Antibody changes against a Deinococcus N-acetyltransferase domain protein

The target is an N-acetyltransferase domain-containing protein from Deinococcus: MLRRHWLTVMAGVGPDFLRLGIEEDGRLIGYTDLADLTRTSGEFGIALGDPAAWGQGRGTRAGRLMLAHAFGPLGLLEVRAEVHAPNARSHALMRRLGFVRAGEGEPDLYRGERVPVWRYHLTRDAFTF

The starting antibody Fv, numbered sequentially along each chain: VH: EVQLVQSGAEVKKPGASVKVSCKASGYTSTNYVIYWVRQAPGQGLEWIGEIRTSNGFTNFNEKFKSRATLTVDTSTSTAYLELSSLRSEDTAVYYCARGFGFAYWGQGTLVTVSS VL: DIQMTQSPSSLSASVGDRVTITCKASQNIIFLLAWFQQKPGKAPKGLIRSANVLESGVPSRFSGSGSGTDFTLTISSLQPEDFATYYCQQNFEPPYTFGQGTKVEIK

Structure prediction before any mutation:
Amino acid sequence: MLRRHWLTVMAGVGPDFLRLGIEEDGRLIGYTDLADLTRTSGEFGIALGDPAAWGQGRGTRAGRLMLAHAFGPLGLLEVRAEVHAPNARSHALMRRLGFVRAGEGEPDLYRGERVPVWRYHLTRDAFTF
Amino acid sequence: EVQLVQSGAEVKKPGASVKVSCKASGYTSTNYVIYWVRQAPGQGLEWIGEIRTSNGFTNFNEKFKSRATLTVDTSTSTAYLELSSLRSEDTAVYYCARGFGFAYWGQGTLVTVSS
Amino acid sequence: DIQMTQSPSSLSASVGDRVTITCKASQNIIFLLAWFQQKPGKAPKGLIRSANVLESGVPSRFSGSGSGTDFTLTISSLQPEDFATYYCQQNFEPPYTFGQGTKVEIK
Repeated sequence: MLRRHWLTVMAGVGPDFLRLGIEEDGRLIGYTDLADLTRTSGEFGIALGDPAAWGQGRGTRAGRLMLAHAFGPLGLLEVRAEVHAPNARSHALMRRLGFVRAGEGEPDLYRGERVPVWRYHLTRDAFTF
Repeated sequence: EVQLVQSGAEVKKPGASVKVSCKASGYTSTNYVIYWVRQAPGQGLEWIGEIRTSNGFTNFNEKFKSRATLTVDTSTSTAYLELSSLRSEDTAVYYCARGFGFAYWGQGTLVTVSS
Repeated sequence: DIQMTQSPSSLSASVGDRVTITCKASQNIIFLLAWFQQKPGKAPKGLIRSANVLESGVPSRFSGSGSGTDFTLTISSLQPEDFATYYCQQNFEPPYTFGQGTKVEIK
């Protein structure tokens, strides 16, 4: 059984932005954030810097912790996310977190190329830990 | 107003199966989670499992995983719990619930298993 | 599995009393703790999610506090309609588990 400390002390600070560091066994392995925060909504983001953390459920657990914070203490009603179309790992993560596709966003750079961006949406009622 | 309305009481013999329905009304979203919880007479609450209606993903209490099946009919907004190989200790009120924190509950379905 | 232990198992109190019920988790569940009220013959009703967030329509005399392993439900001024059994539940790690319940009786 791995001991993990999810979503710890590294917060980005601003009236509409929150960033928390993802720690495992005392090591920072990535971050998750809520951007464009209003009283009722925000945009979820997550990044894992350590390739060894990929595909081991770490993103799912960290994402669930941030979303629980968003829908619980912060009282948000809905959260959105954007994923570059070729990023299969992030699409799988969105599905595991319970997001559904809600459209297409502005094209953006991904590994040096402009690619389509998918928009995802999750409501508080649809969230489960 | 959102409501969860469950099917009526069932009486079963040991070894049989039961299928309990939970119809969501007053809610137009197709992306939510239905939780299933039971309560034996005079006892506490026990989580059975859950299903996400948008994609059919399930998660189960290991105690029930081999005997429980969760399904959803999105055209009728109805979730189903099927529990097989019933035993007398499966006698309980079965509830569906939804919302973060299990905020909203159906009225319950009594399942009685007796020989 | 995470064990949830409530105290007390039952209590009697008068209308107007302040009532406190505690819930202990066998391991850290951060704030992923819910409280429910159940009246005889009825389904549970959600009171509090995420340790301290009141569900819609729940009277302000109900409050929750705590984090980690120790949690408290408080009814600041008990009303006749508050006699019921109260349950805590962790939703941090499957299987999601409930406390054994606290029965509150009105004198």

Every structure and outcome here comes from a computer prediction, and none has been measured in a lab.

1. Heavy A103, in CDR-H3, has no steady contact with the target. Does A103->P compromise predicted binding relative to the starting design? No, it improves it, and this mutant becomes the baseline. The proline rests against target R124. Heavy Y32 also gains contact with target D125, while heavy V33 forms a backbone hydrogen bond with D125 and touches target A126. Proline restricts the backbone, so it may hold the loop in a shape that seats neighboring residues better.

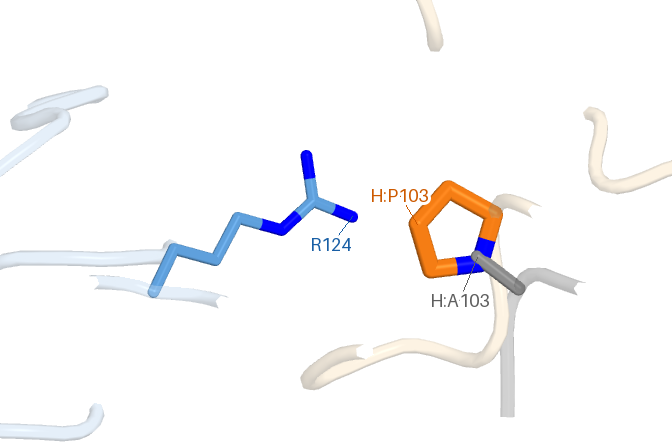
Heavy A103->P beside target R124, with the old side chain gray, the new one orange and target residues blue. These views use one predicted model apiece and draw its polar contacts as dashes; only those that persist from model to model count as bonds in the text.

2. Heavy R98 forms a salt bridge with target D125, and light F31 lies against target A68, H69 and P73. Would one expect heavy R98->L with light F31->L to bind less well than the baseline? Yes, much weaker binding is expected. Heavy L98 still touches D125 but cannot pair with its charge, and light L31 only grazes P73. Losing either the salt bridge or the broad aromatic surface could explain the drop.

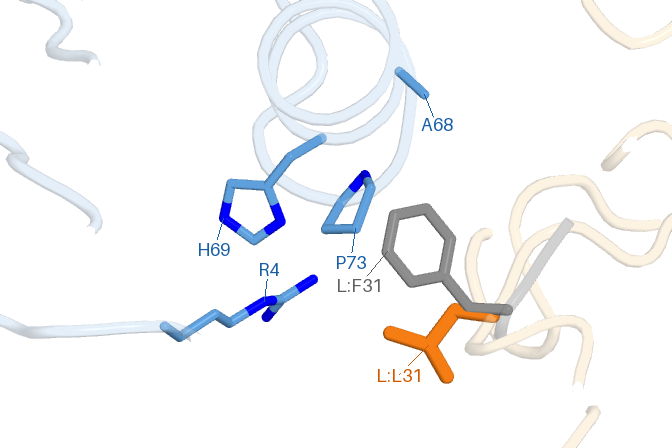
Light F31->L with target R4, A68, H69 and P73.

3. In CDR-L3, light N91 just brushes target F129, and light Y96 hydrogen-bonds to that residue's backbone. Do light N91->Q and Y96->F leave the target bound more firmly? Yes, the prediction is firmer binding, and both changes join the baseline. Q91 still only brushes F129, while F96, lacking the hydroxyl, gives up the hydrogen bond and sits loosely by target T128 and F129. The contacts don't explain the gain, and neither change can be credited alone.

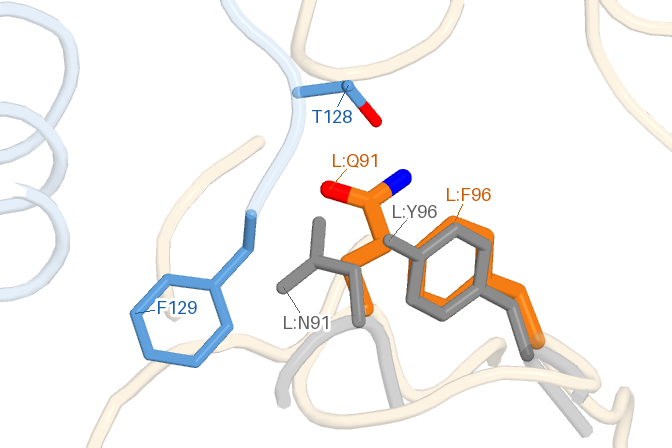
Light N91->Q and Y96->F with target T128 and F129.

4. Heavy R98 still pairs with target D125, and light V53 skims target G72 and P73. Do heavy R98->N and light V53->H compromise predicted binding? Yes, they do, and the baseline stays. N98 hardly reaches D125, and H53 has no steady contact. Heavy Y32 and V33 also lose their links to D125, and heavy E50 loses a hydrogen bond to target T128. Neither asparagine nor leucine supplies arginine's reach and charge, a likely shared cause, though each comes with a second change.

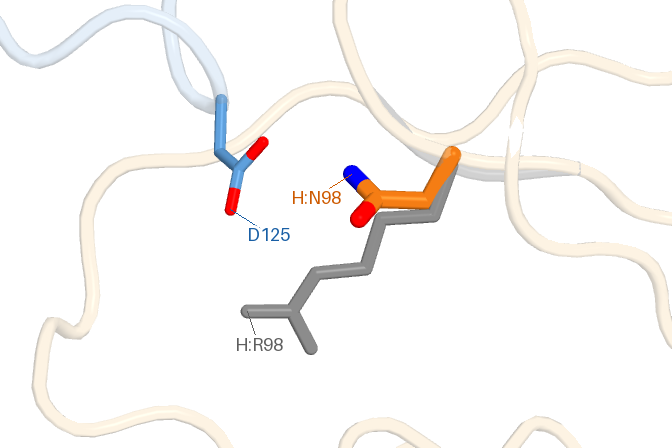
Heavy R98->N near target D125, with the old binder laid onto the new pose.

5. In CDR-H1, heavy N31 hydrogen-bonds to the backbone of target G98 and touches target V100 and A126, while heavy Y32 leans on target D125. Should we anticipate weaker binding from heavy N31->I with Y32->N? Yes, the predicted loss is large. Both new side chains make only glancing contact, and heavy F100, heavy P103 and light E55 each lose an interaction with target R124. Isoleucine has no side-chain hydrogen bond to offer and asparagine covers less surface than tyrosine, so the pair probably loosens this edge of the site.

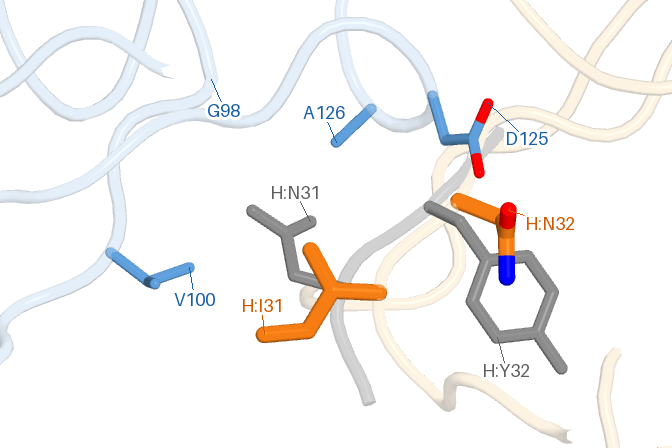
Heavy N31->I and Y32->N with target G98, V100, D125 and A126.

6. Heavy F100, in CDR-H3, nestles among target F71, R124 and F127, and its backbone hydrogen-bonds to R124. Does heavy F100->L give a firmer hold than the baseline? No, the modelled hold is far weaker. Leucine touches the same residues, but the hydrogen bonds disappear, along with heavy P103's contact and light E55's salt bridge to R124. Being hydrophobic is apparently not enough: the flat ring may be what sets the loop at the depth those interactions need.

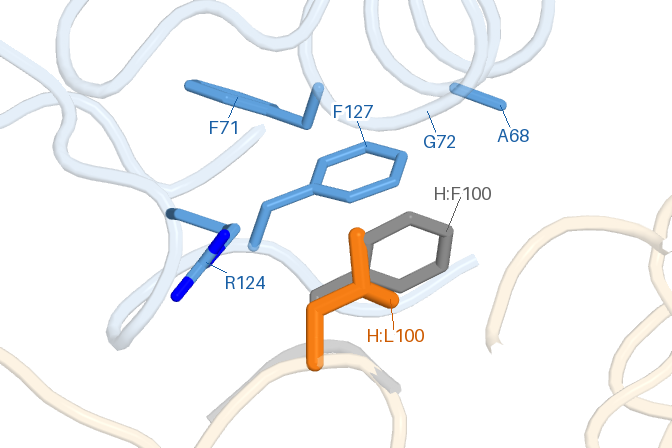
Heavy F100->L with target A68, F71, G72, R124 and F127.

7. Heavy Y35 lies against target T128 and hydrogen-bonds to it. Does heavy Y35->M compromise predicted binding? Yes, severely. Methionine makes no steady contact, and heavy Y32 and V33 lose interactions with target D125 and A126. New contacts appear, including heavy N55 with target R95 and heavy F57 with target R96, which suggests that the antibody has shifted. Tyrosine's rigid ring and hydroxyl likely anchor T128 in a way flexible methionine cannot.

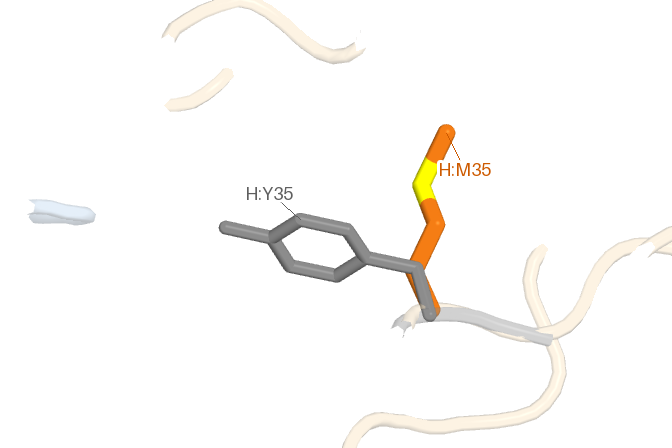
Heavy Y35->M, with the old binder laid onto the new pose and no target residue close enough to draw.

8. Light E93, in CDR-L3, makes no steady target contact. Would one anticipate light E93->D to bind less well? No, comparable binding is predicted, and the baseline keeps E93. Aspartate makes no steady contact either. Shortening a side chain that doesn't engage the target, while keeping its charge, probably leaves the interface undisturbed.

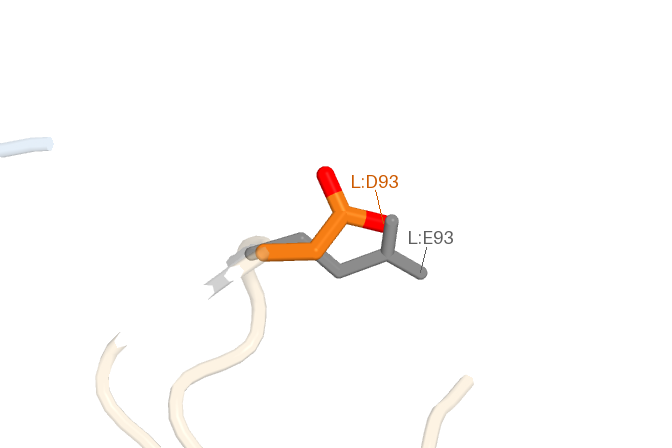
Light E93->D, with no target residue close enough to draw.

9. Heavy F100 sits among target F71, R124 and F127. Light R49, a framework residue, hydrogen-bonds to the backbone of F71 and touches R124 despite their like charges. Do heavy F100->R and light R49->K tighten the grip on the target? No, the prediction is far worse, and the pose is too uncertain to read contacts from. A positive charge in a largely hydrophobic site beside R124 is a plausible cause, consistent with this site favoring phenylalanine over leucine, but the lysine may contribute too.

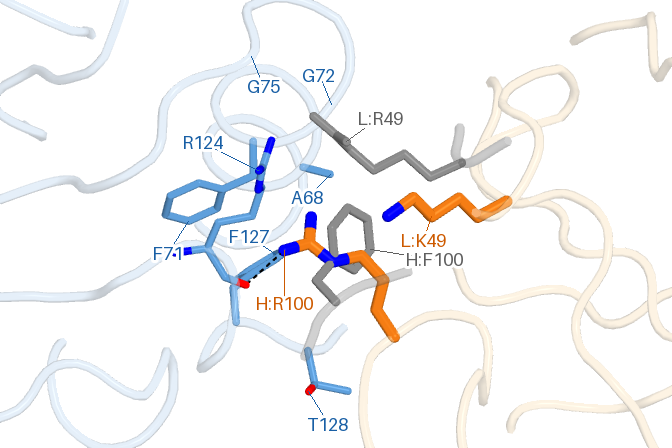
Heavy F100->R and light R49->K with target A68, F71, G72, G75, R124, F127 and T128.

10. Heavy R52 touches target G98 and hydrogen-bonds to the backbone of target A126, while light E55 forms a salt bridge with target R124. Do heavy R52->K and light E55->D compromise predicted binding? Yes, so neither is kept. K52 rests on target T128 instead, and D55 has no steady contact. Heavy N31 and light R49 also lose their hydrogen bonds to the target backbone. Both changes preserve charge but shorten the side chain, so reach and geometry probably matter at one or both positions.

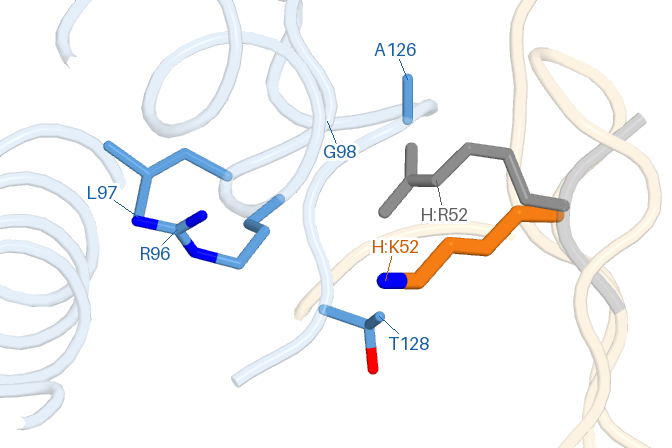
Heavy R52->K with target R96, L97, G98, A126 and T128.

11. Heavy P103 rests against target R124. Is heavy P103->R expected to bind less well than the baseline? Yes, weaker binding is expected. The arginine puts a positive charge near R124, and the heavy Y32 and V33 contacts that arrived with proline vanish. Gains elsewhere, including a salt bridge from light E93 to target R61, don't compensate. Repulsion and the loss of proline's rigidity are both likely causes.

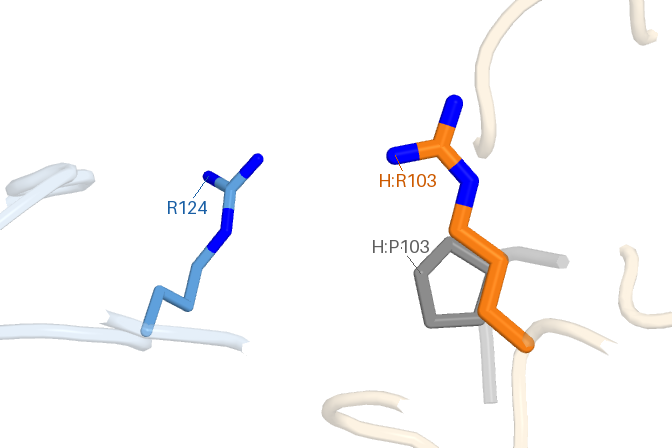
Heavy P103->R beside target R124.

12. Neither heavy T53, in CDR-H2, nor light P94, in CDR-L3, has a steady target contact. Do heavy T53->S and light P94->K leave the target bound more firmly? Yes, firmer binding is predicted, and both enter the baseline. S53 stays clear of the target, but K94 hydrogen-bonds to target T128 and the backbone of F129. F129 ends the modelled chain, so a long, positive side chain may suit its terminal carboxylate. Lysine is the likelier contributor, though it is not tested alone.

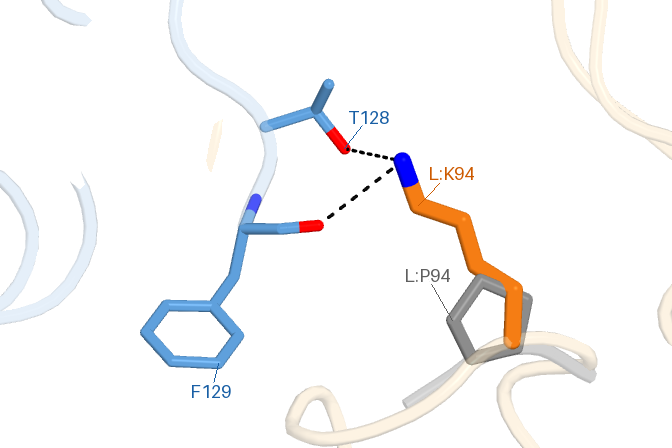
Light P94->K with target T128 and F129.

13. Light F92 lies against target F129. Does light F92->L compromise predicted binding? No, it roughly matches the baseline, which keeps F92. Leucine maintains the contact with F129. Unlike heavy position 100, this spot seems content with hydrophobic bulk, with or without a ring.

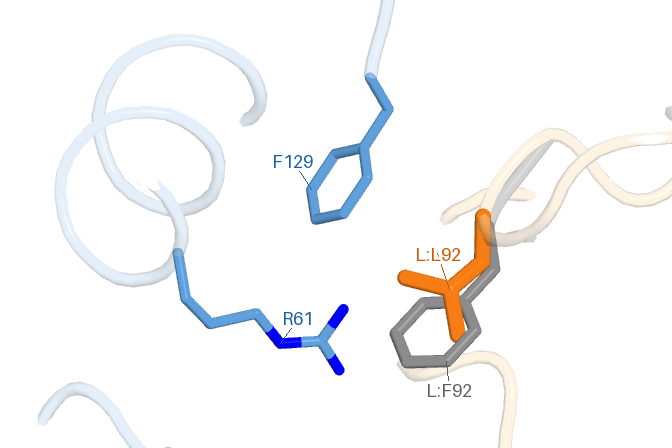
Light F92->L with target R61 and F129.

14. Light K94 hydrogen-bonds to target T128 and F129, and light F96 just grazes both. Would one expect light K94->P with F96->Y, which restores both starting residues, to bind less well? Yes, predicted binding weakens, and the baseline stands. Y96 regains its hydrogen bond to the F129 backbone, but P94 makes no steady contact and heavy E50 loses its hydrogen bond to T128. This fits lysine being the better partner for the target's tail, although the two reversals can't be separated.

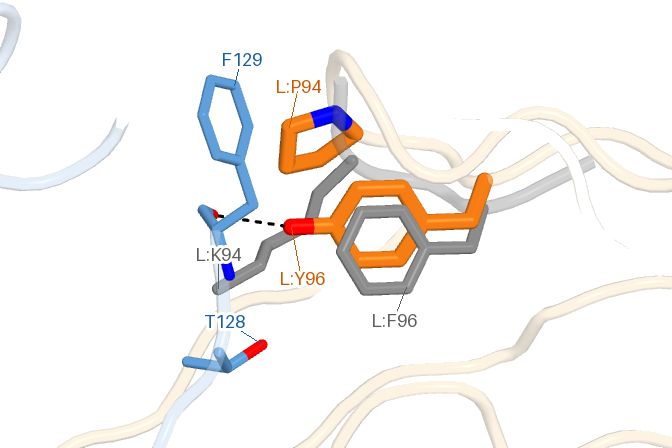
Light K94->P and F96->Y with target T128 and F129.

The best design is mutant 12, which carries heavy T53->S and A103->P with light N91->Q, P94->K and Y96->F. It is predicted to bind far better than the start, with a confidently modelled interface.

Its sequence: VH: EVQLVQSGAEVKKPGASVKVSCKASGYTSTNYVIYWVRQAPGQGLEWIGEIRSSNGFTNFNEKFKSRATLTVDTSTSTAYLELSSLRSEDTAVYYCARGFGFPYWGQGTLVTVSS VL: DIQMTQSPSSLSASVGDRVTITCKASQNIIFLLAWFQQKPGKAPKGLIRSANVLESGVPSRFSGSGSGTDFTLTISSLQPEDFATYYCQQQFEKPFTFGQGTKVEIK

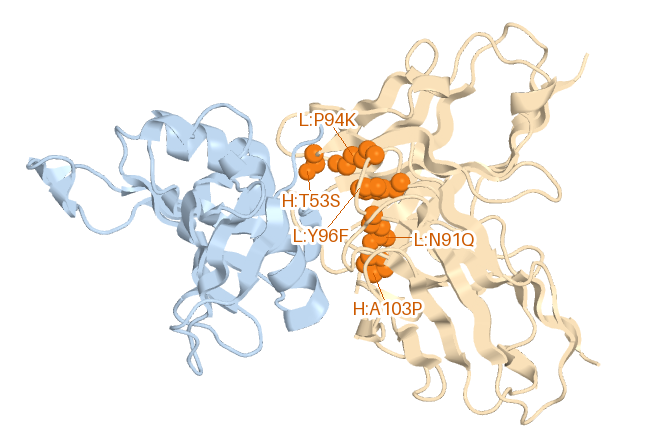
The whole final complex, with the target pale blue, the antibody pale orange and the side chains that differ from the start shown as orange spheres.

The predictions favor a binder that grips the target's tail, from R124 to F129, and covers the neighboring helix around A68 and F71. The clearest preferences come from single changes: phenylalanine at heavy 100 among target F71, R124 and F127, tyrosine at heavy 35 to hydrogen-bond with target T128, and proline at heavy 103 beside target R124.

Paired changes point, less certainly, to long charged side chains: heavy R98 for target D125, light E55 for target R124, heavy R52 for the target A126 backbone and light K94 for the end of the target chain. They also favor keeping heavy N31 as a hydrogen-bond partner, and the aromatic rings of heavy Y32 and light F31. Light 92 tolerates leucine, and light 93 aspartate.

The predictions argue against adding positive charge near target R124, replacing the anchoring rings with aliphatic side chains, and shortening a charged residue that already reaches its partner.